The surface this nanobody covers is the face of a β-sheet, bordered by helices and an exposed loop, on a DUF4440 domain-containing protein from Sphingomonas. It mixes aliphatic and aromatic side chains with charges of both signs. Every structure and binding outcome here is computed, and none has been measured.

The target sequence: MSLALLLGALVALSPADTEQAKVLATIDAAFAGITARDSAAIAAQLRVTGTATVIMEKPDGTRTVRNVPLAAWAEASPGTEHYEERMIAPEVRVEGEMASVWGPYTFAIDGTVRHCGFQHFDLVREAGQWKIQNVTWSVRTAGCPPK

The starting nanobody: DVQLVESGGGLVQAGGSLRLSCAASGFTVSSYKMYWGRQAPGKGREWVSGIDYGKGNTAYASSVKGRFTISRDNAKNTLYLQMNNLKPEDTALYYCVKPEDPYDYRVVSIWVFAYWGQGTQVTVSS

Co-folded model of the target and the binder:
Amino acid sequence: MSLALLLGALVALSPADTEQAKVLATIDAAFAGITARDSAAIAAQLRVTGTATVIMEKPDGTRTVRNVPLAAWAEASPGTEHYEERMIAPEVRVEGEMASVWGPYTFAIDGTVRHCGFQHFDLVREAGQWKIQNVTWSVRTAGCPPK
Amino acid sequence: DVQLVESGGGLVQAGGSLRLSCAASGFTVSSYKMYWGRQAPGKGREWVSGIDYGKGNTAYASSVKGRFTISRDNAKNTLYLQMNNLKPEDTALYYCVKPEDPYDYRVVSIWVFAYWGQGTQVTVSS
């Protein structure tokens, strides 16, 4: 029995399911830019007027909140470490030209998860392309899942 | 008290060389990833070079690779940038940069959680 016979009951994706995949592709492209240390590749996924908001949970138990222009999120530094950012089973919502993505994330350096938390993206579709409007995330260094 | 004092900037003709220094106090330079950044008039800031703690692996922005060399002298607690074959495009205010935490690896941008010196001006005439 060939594999082709097993695919005969395929159901077409809805237009909303297609747009959810595009939203996730924008986020994945930004993460690929982080891995490549390519500021232009990251910035291509962002709106120029966006913001980045980080909540740092430091090892001593203090918390800080900082807001910066989204362009700061796109800034890459010289380095040789391998970075890898991933979201785990994120929830995606799309309505017209707006989207949100919510879920846990990990950040690995040279194959070891070094920080984690939860991440939220606001996105806007502009000229047929989904772009990140805002990113908000928490950061902790303890209790992170393994890679 | 973290302090970073950059020096060695100046006016130089294209093709010339300069060596920048960053005298650091309040921390041990070799315990952190240290960086040089720069900002040209009317432009955003730009990463130039980085040196890792420990063995001191180095990395460079493509615009300066092969021309600039980052190094440090652990006994003097000082970071250096040797700049050769300078171009007018290298004209900028140059900063040394220390991350707040040794483990602060790409949280937002290490610029957000970093100490900067006042900078030293490099001007390259054509």

Numbering runs sequentially along each chain, with no antibody scheme. At the outset, the binder's CDR3 lies across the sheet and helices, reaching target V54, M56, R66, W73 and W137, among others. Binder Y35, W47 and A59 rest on the target loop from S77 to G79, and binder K33 pairs with target E81. Each round mutates the parent sequence, meaning the best design so far, and is judged against it.

Let's begin with W111S, in CDR3, which is predicted to help binding. The tryptophan only grazes target E75, whereas the serine hydrogen-bonds to it, with the backbone contributing too. A small polar residue probably suits this carboxylate better than a large ring with little to rest against. S111 is carried forward.

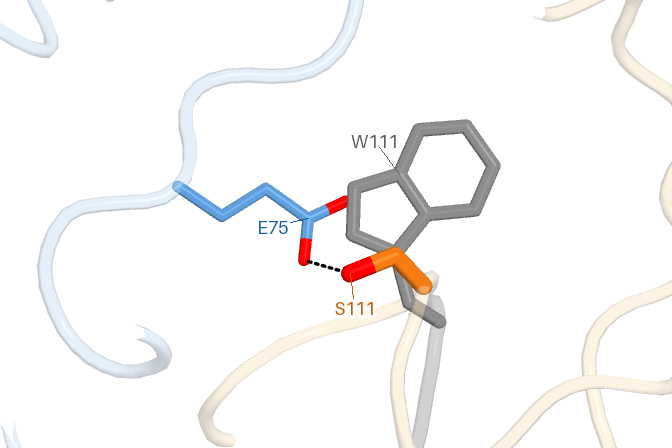
Binder mutation W111S beside target E75, with the old side chain in gray, the new one in orange and the target in blue. Dashes in these pictures mark polar contacts in a single prediction; the text counts only contacts that most of the models share.

With N57T in CDR2 and S109T in CDR3, the modelled interaction gains strength over the parent sequence. Position 57 hardly reaches target T80 as either residue. Position 109 gives up target A72 and a hydrogen bond to E75 for glancing contact with V54, M56, W137 and V139. Meanwhile, framework R45 forms a salt bridge with target E75, and binder Y35 and W47 lose packing on the target loop. The gain may reflect this reseating, but neither mutation can be credited alone. Both are kept.

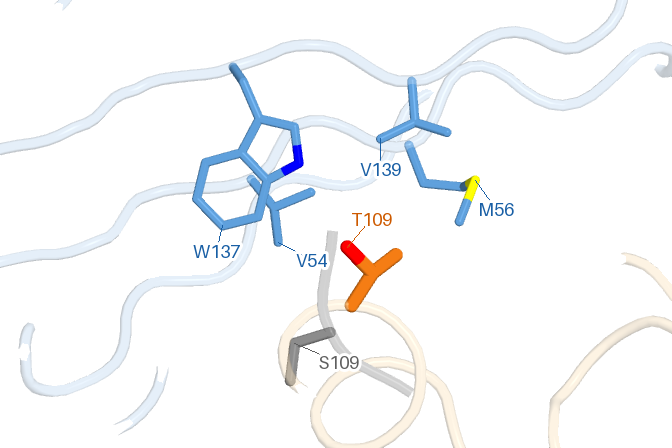
S109T near target V54, M56, W137 and V139, with the old binder laid onto the new pose.

The variant carrying V108Y and V112Y, both in CDR3, is likely to bind far less avidly than the parent sequence. Binder V108 nestles against target A72, W73 and W137, and the tyrosine loses W73. At 112, the ring keeps target V68 but trades R66 for P69 and A72. The pose shifts, and binder R45 and W47 lose interactions with target E75. The added bulk seems to displace the binder, so both valines stay.

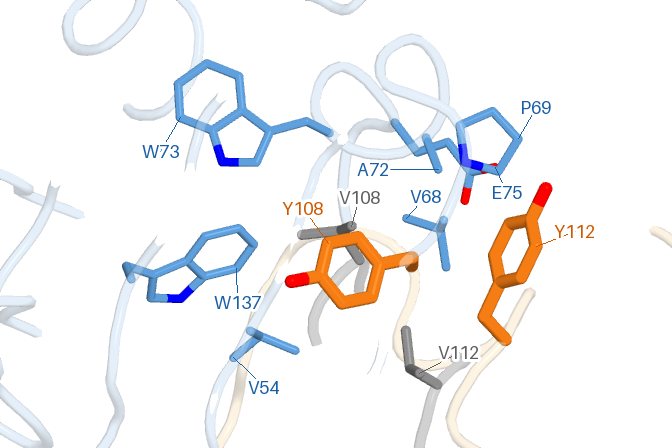
V108Y and V112Y among target V54, V68, P69, A72, W73, E75 and W137.

The next round takes V108Y alone, and the prediction is a much looser binder. This time the tyrosine holds target W73 and W137 but loses A72. Binder R106 gains a salt bridge with target E85, while R45 leaves target E75 and F113 leaves target T64. This mutation is therefore costly by itself, perhaps because a compact valine fits between the tryptophans and the helix without disturbing its neighbours. It is dropped.

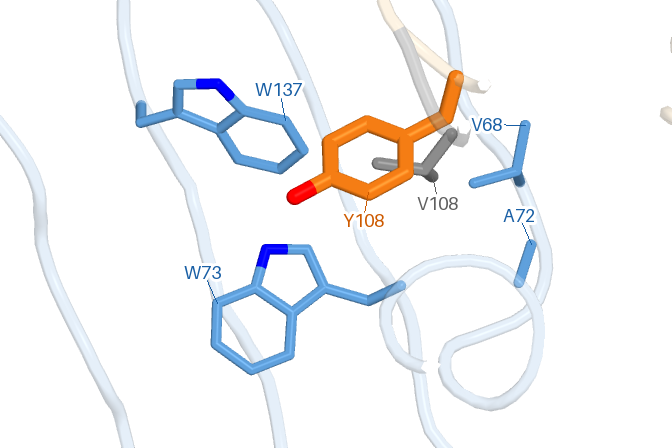
V108Y with target V68, A72, W73 and W137.

Predicted binding after Y105Q, in CDR3, is weaker. The binder's tyrosine spans target M56, H115 and V139, and glutamine keeps only H115. Binder R45 again loses target E75. A flexible amide is probably a poor substitute for a broad ring on this largely nonpolar patch, and the parent sequence stands.

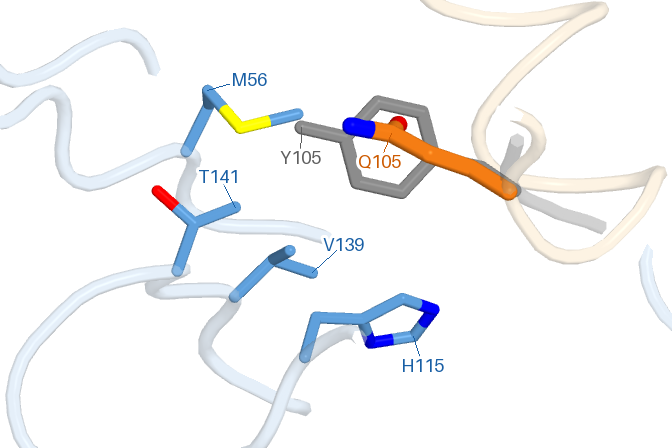
Y105Q with target M56, H115, V139 and T141.

Given V107P and V108Y together, the binder is expected to engage the target less readily. Binder V107, which in the parent sequence now lies along target E75, A76 and S77, becomes a proline resting on Y83. Y108 packs against target I34, W73 and W137 and hydrogen-bonds to W73 and E85. Yet it again loses A72, and binder R45 again leaves target E75. New hydrogen bonds apparently do not pay for accommodating the ring, and the pair is discarded.

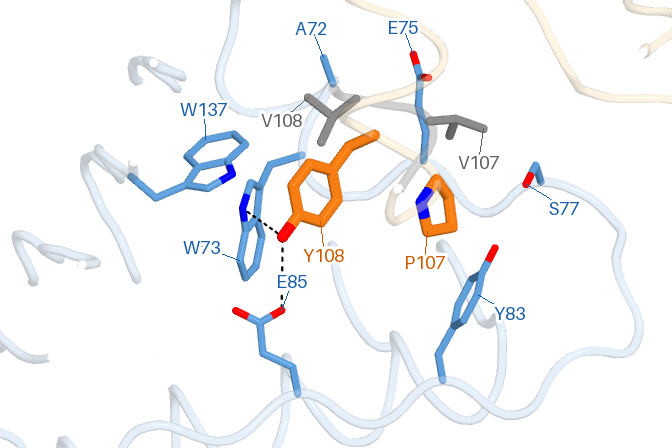
V107P and V108Y with target A72, W73, E75, S77, Y83, E85 and W137.

Now consider Y103N with V107P, both in CDR3, a pair predicted to help binding. The asparagine retains just a trace of the tyrosine's contact with target T141, and the proline covers E75, A76 and S77 as the valine did. Elsewhere, binder W47 regains target S77 and P78, and binder R106 forms a salt bridge with target E85. Proline may steady the loop in a useful shape, although the two mutations are not tested separately. Both enter the parent sequence.

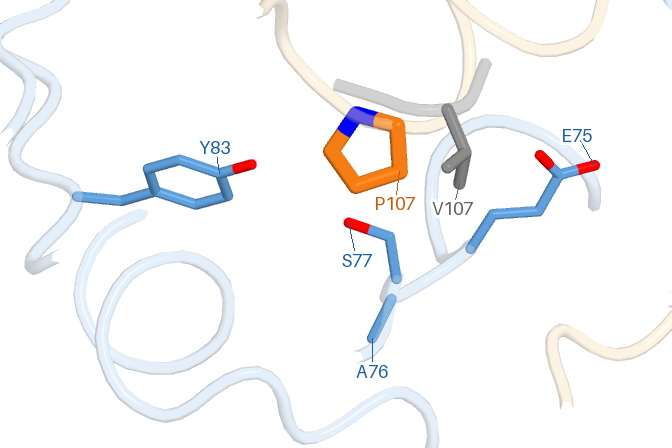
V107P with target E75, A76, S77 and Y83.

With D104Y, in CDR3, the computed interaction loses a great deal of strength. The aspartate looks awkward, since it sits near the like charge of target E81, but it hydrogen-bonds to target Y83 and packs against Y83 and I109. The tyrosine lies against M56 and T141 instead, and its neighbour, binder Y105, loses target H115 and V139. I read the aspartate as an anchor that positions this stretch of loop, and it stays.

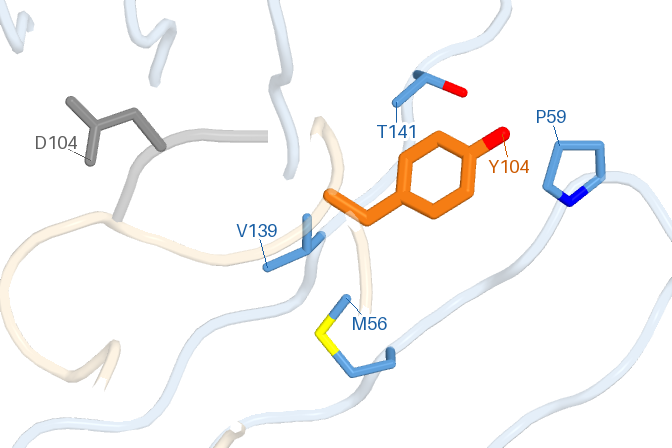
D104Y near target M56, P59, V139 and T141, with the old binder laid onto the new pose.

The D104V and P107Y variant is likely to bind much less avidly than the parent sequence. Valine cannot make the side-chain hydrogen bond to target Y83 and settles against H115. Binder Y105 moves from target M56 and H115 over to Y83 and I109, while Y107 keeps target E75 and S77 but loses A76. The displaced Y105 fits the anchor idea, though either mutation could contribute. Neither is retained.

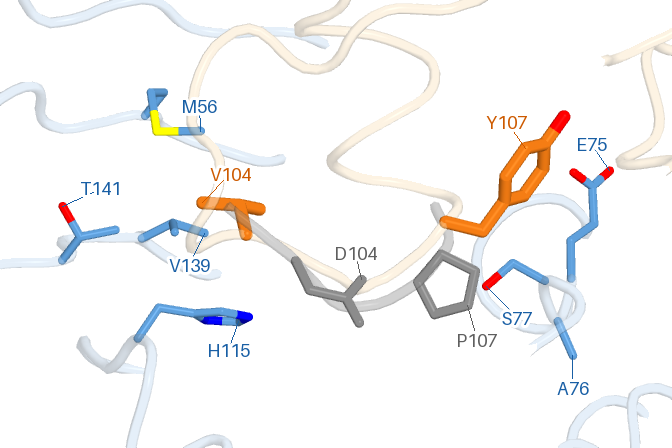
D104V and P107Y with target M56, E75, A76, S77, H115, V139 and T141.

For Y105S, the prediction is a looser binder. Serine hydrogen-bonds to target H115 but surrenders the ring's packing across M56, H115, V139 and T141. Binder D104 also loses target I109, and binder T109 loses the hydrogen bond it makes to target W137 in the parent sequence. As with glutamine, a polar group seems unable to make up for lost coverage, so the tyrosine remains.

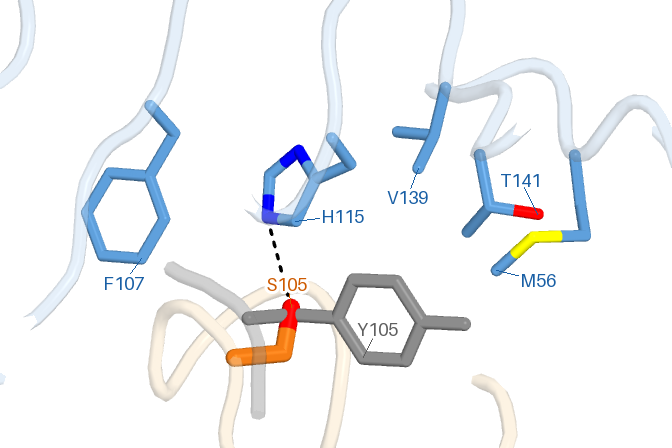
Y105S with target M56, F107, H115, V139 and T141.

Modelled binding after R106D, in CDR3, is weaker. The arginine lies against target W73, F107 and W137, forms a salt bridge with E85 and hydrogen-bonds to Q119. An aromatic pocket containing an acid is a natural home for a long side chain with a flat, positive tip. Aspartate keeps target F107 and finds hydrogen bonds to H115, but loses the rest, and binder D104 loses its bond to target Y83. The shorter reach and reversed charge probably both matter, and R106 stays.

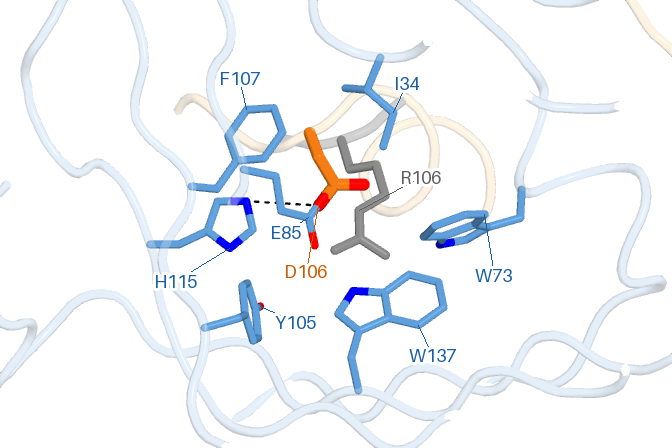
R106D with target I34, W73, E85, Y105, F107, H115 and W137.

Carrying Y35E in CDR1 and R106K in CDR3, the binder is expected to engage the target far less readily. In the parent sequence, Y35 rests on target P78 and R106 fills the aromatic pocket. The variant cannot be placed on the target with confidence, so there are no new contacts to interpret. Lysine keeps the charge without the flat guanidinium, and glutamate puts a charge where a ring met proline, but I cannot say which matters. Both are dropped.

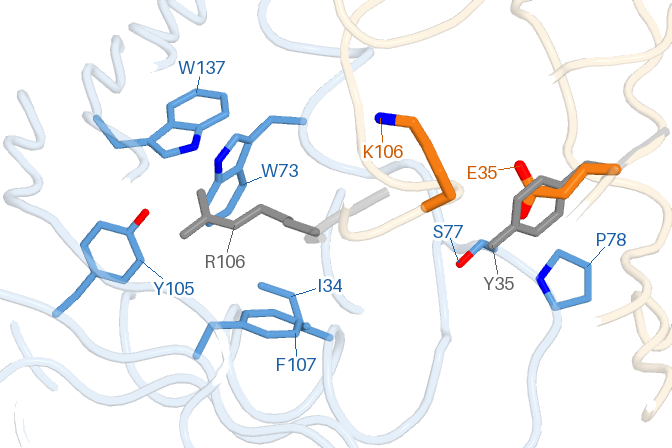
R106K and Y35E laid onto the earlier design's pose, with target I34, W73, S77, P78, Y105, F107 and W137.

Let's turn to D104T with Y105G, which is predicted to hurt binding. Threonine exchanges the aspartate's hold on target Y83 and I109 for a backbone hydrogen bond to H115. Glycine leaves target M56, V139 and T141 and merely brushes Y83, F107, I109 and H115. Losing both the anchor and the ring plausibly loosens the loop, and the parent sequence is unchanged.

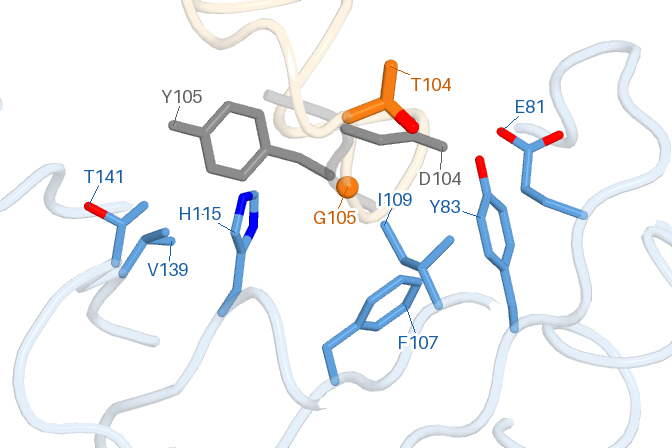
D104T and Y105G with target E81, Y83, F107, I109, H115, V139 and T141.

With D52F in CDR2 and D104V in CDR3, the predicted interaction loses much of its strength. Both aspartates lie near target E81, so removing them might be expected to relieve repulsion. But F52 scarcely meets E81, and V104 only skims target M56, H115 and T141. Binder Y105 again abandons target M56, H115 and V139, moving toward Y83, I109 and R114. Any electrostatic relief seems outweighed by the rearrangement, and both aspartates are kept.

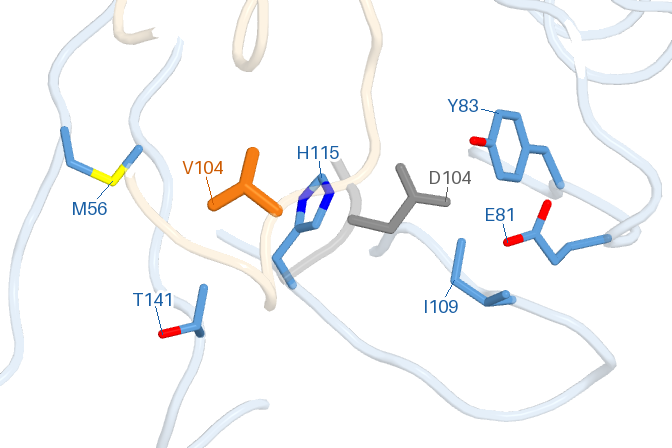
D104V with target M56, E81, Y83, I109, H115 and T141.

The variant with S111N and F113L, both in CDR3, is likely to bind far less avidly. Asparagine loses the serine's hydrogen bond to target E75. Binder F113 spreads over target V54, M56, T64 and R66, whereas leucine reaches only M56. Binder T109 also loses its bond to target W137. Each substitution preserves the general chemistry, which suggests that shape matters here, though their effects cannot be separated. Neither is carried forward.

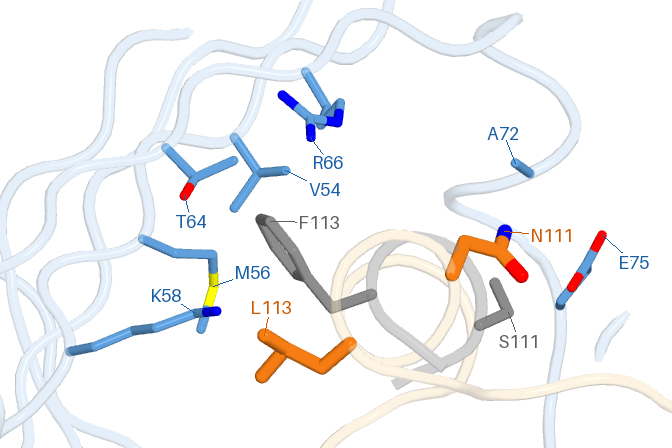
S111N and F113L with target V54, M56, K58, T64, R66, A72 and E75.

For R106Y, the prediction is a far looser binder. Of the arginine's partners, the tyrosine keeps only target W137, losing W73, F107, E85 and Q119. Binder E100 also loses its salt bridge with target K58. Taken with the aspartate result, this suggests that the pocket rewards reach and positive charge, which a ring does not supply. The arginine remains.

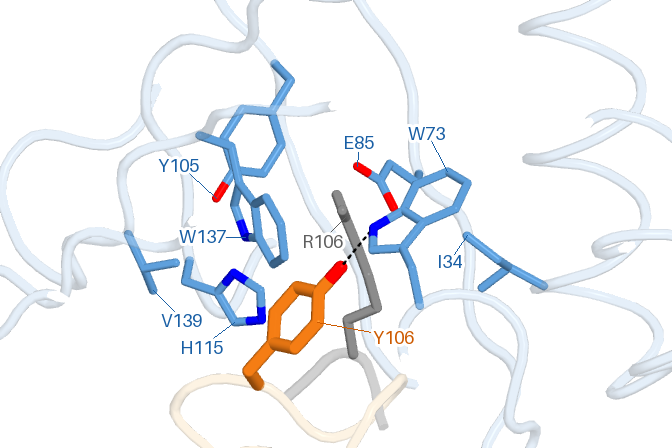
R106Y with target I34, W73, E85, Y105, H115, W137 and V139.

Computed binding after A59K in CDR2 and Y105I in CDR3 is much weaker. Lysine preserves the alanine's packing on target P78 and G79 and adds a salt bridge with E81. Isoleucine, however, holds only target H115, and binder W47 and P107 lose target E75. The lost coverage echoes the other replacements of Y105 and hints that hydrophobicity alone is insufficient, although the lysine may share the blame. The pair is dropped.

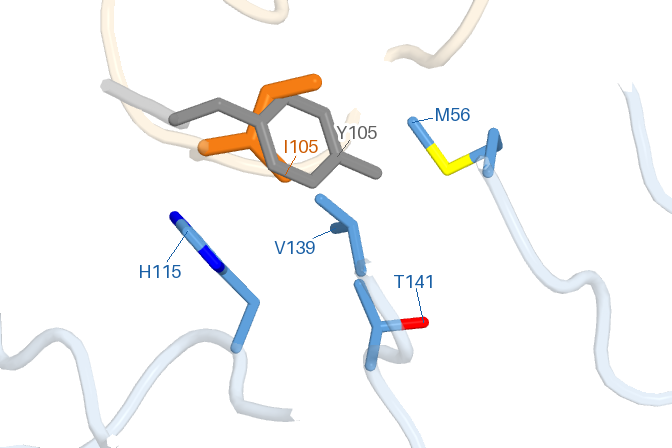
Y105I with target M56, H115, V139 and T141.

The best design overall carries N57T, Y103N, V107P, S109T and W111S. It is predicted to bind far better than the starting nanobody, and its interface is modelled with confidence.

The final sequence: DVQLVESGGGLVQAGGSLRLSCAASGFTVSSYKMYWGRQAPGKGREWVSGIDYGKGTTAYASSVKGRFTISRDNAKNTLYLQMNNLKPEDTALYYCVKPEDPNDYRPVTISVFAYWGQGTQVTVSS

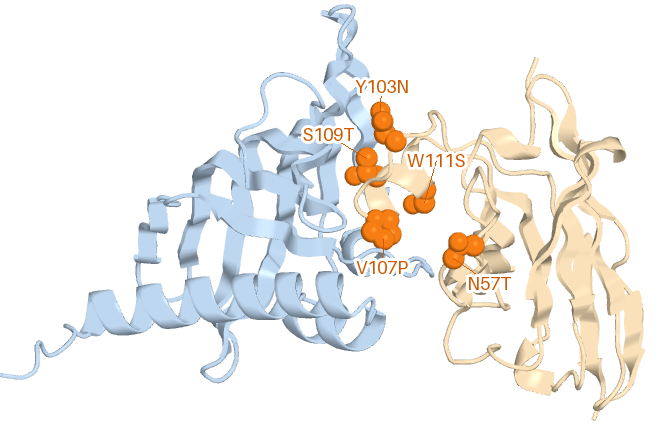
The whole final complex, with the target in pale blue, the binder in pale orange and the side chains that differ from the start as orange spheres.

For this target, the predictions favor a binder whose CDR3 carries most of the interface. They favor arginine at 106, reaching past target W73, F107 and W137 to E85 and Q119, and a broad ring at 105, covering target M56, H115, V139 and T141. Position 104 does best as an aspartate bonded to target Y83, despite nearby E81, and 108 as a compact valine against target A72, W73 and W137. At 111, serine is preferred to tryptophan beside target E75.

On evidence from paired mutations only, they also favor P107 along the target loop, T109 beside target W137, and V112 and F113 on the sheet. Around these, binder Y35, W47 and A59 cover the target loop, while K33 and E100 pair with target E81 and K58. The predictions argue against enlarging 108, removing the ring at 105, replacing the charges at 104 or 106, and trusting a new hydrogen bond or salt bridge that comes at the cost of established packing.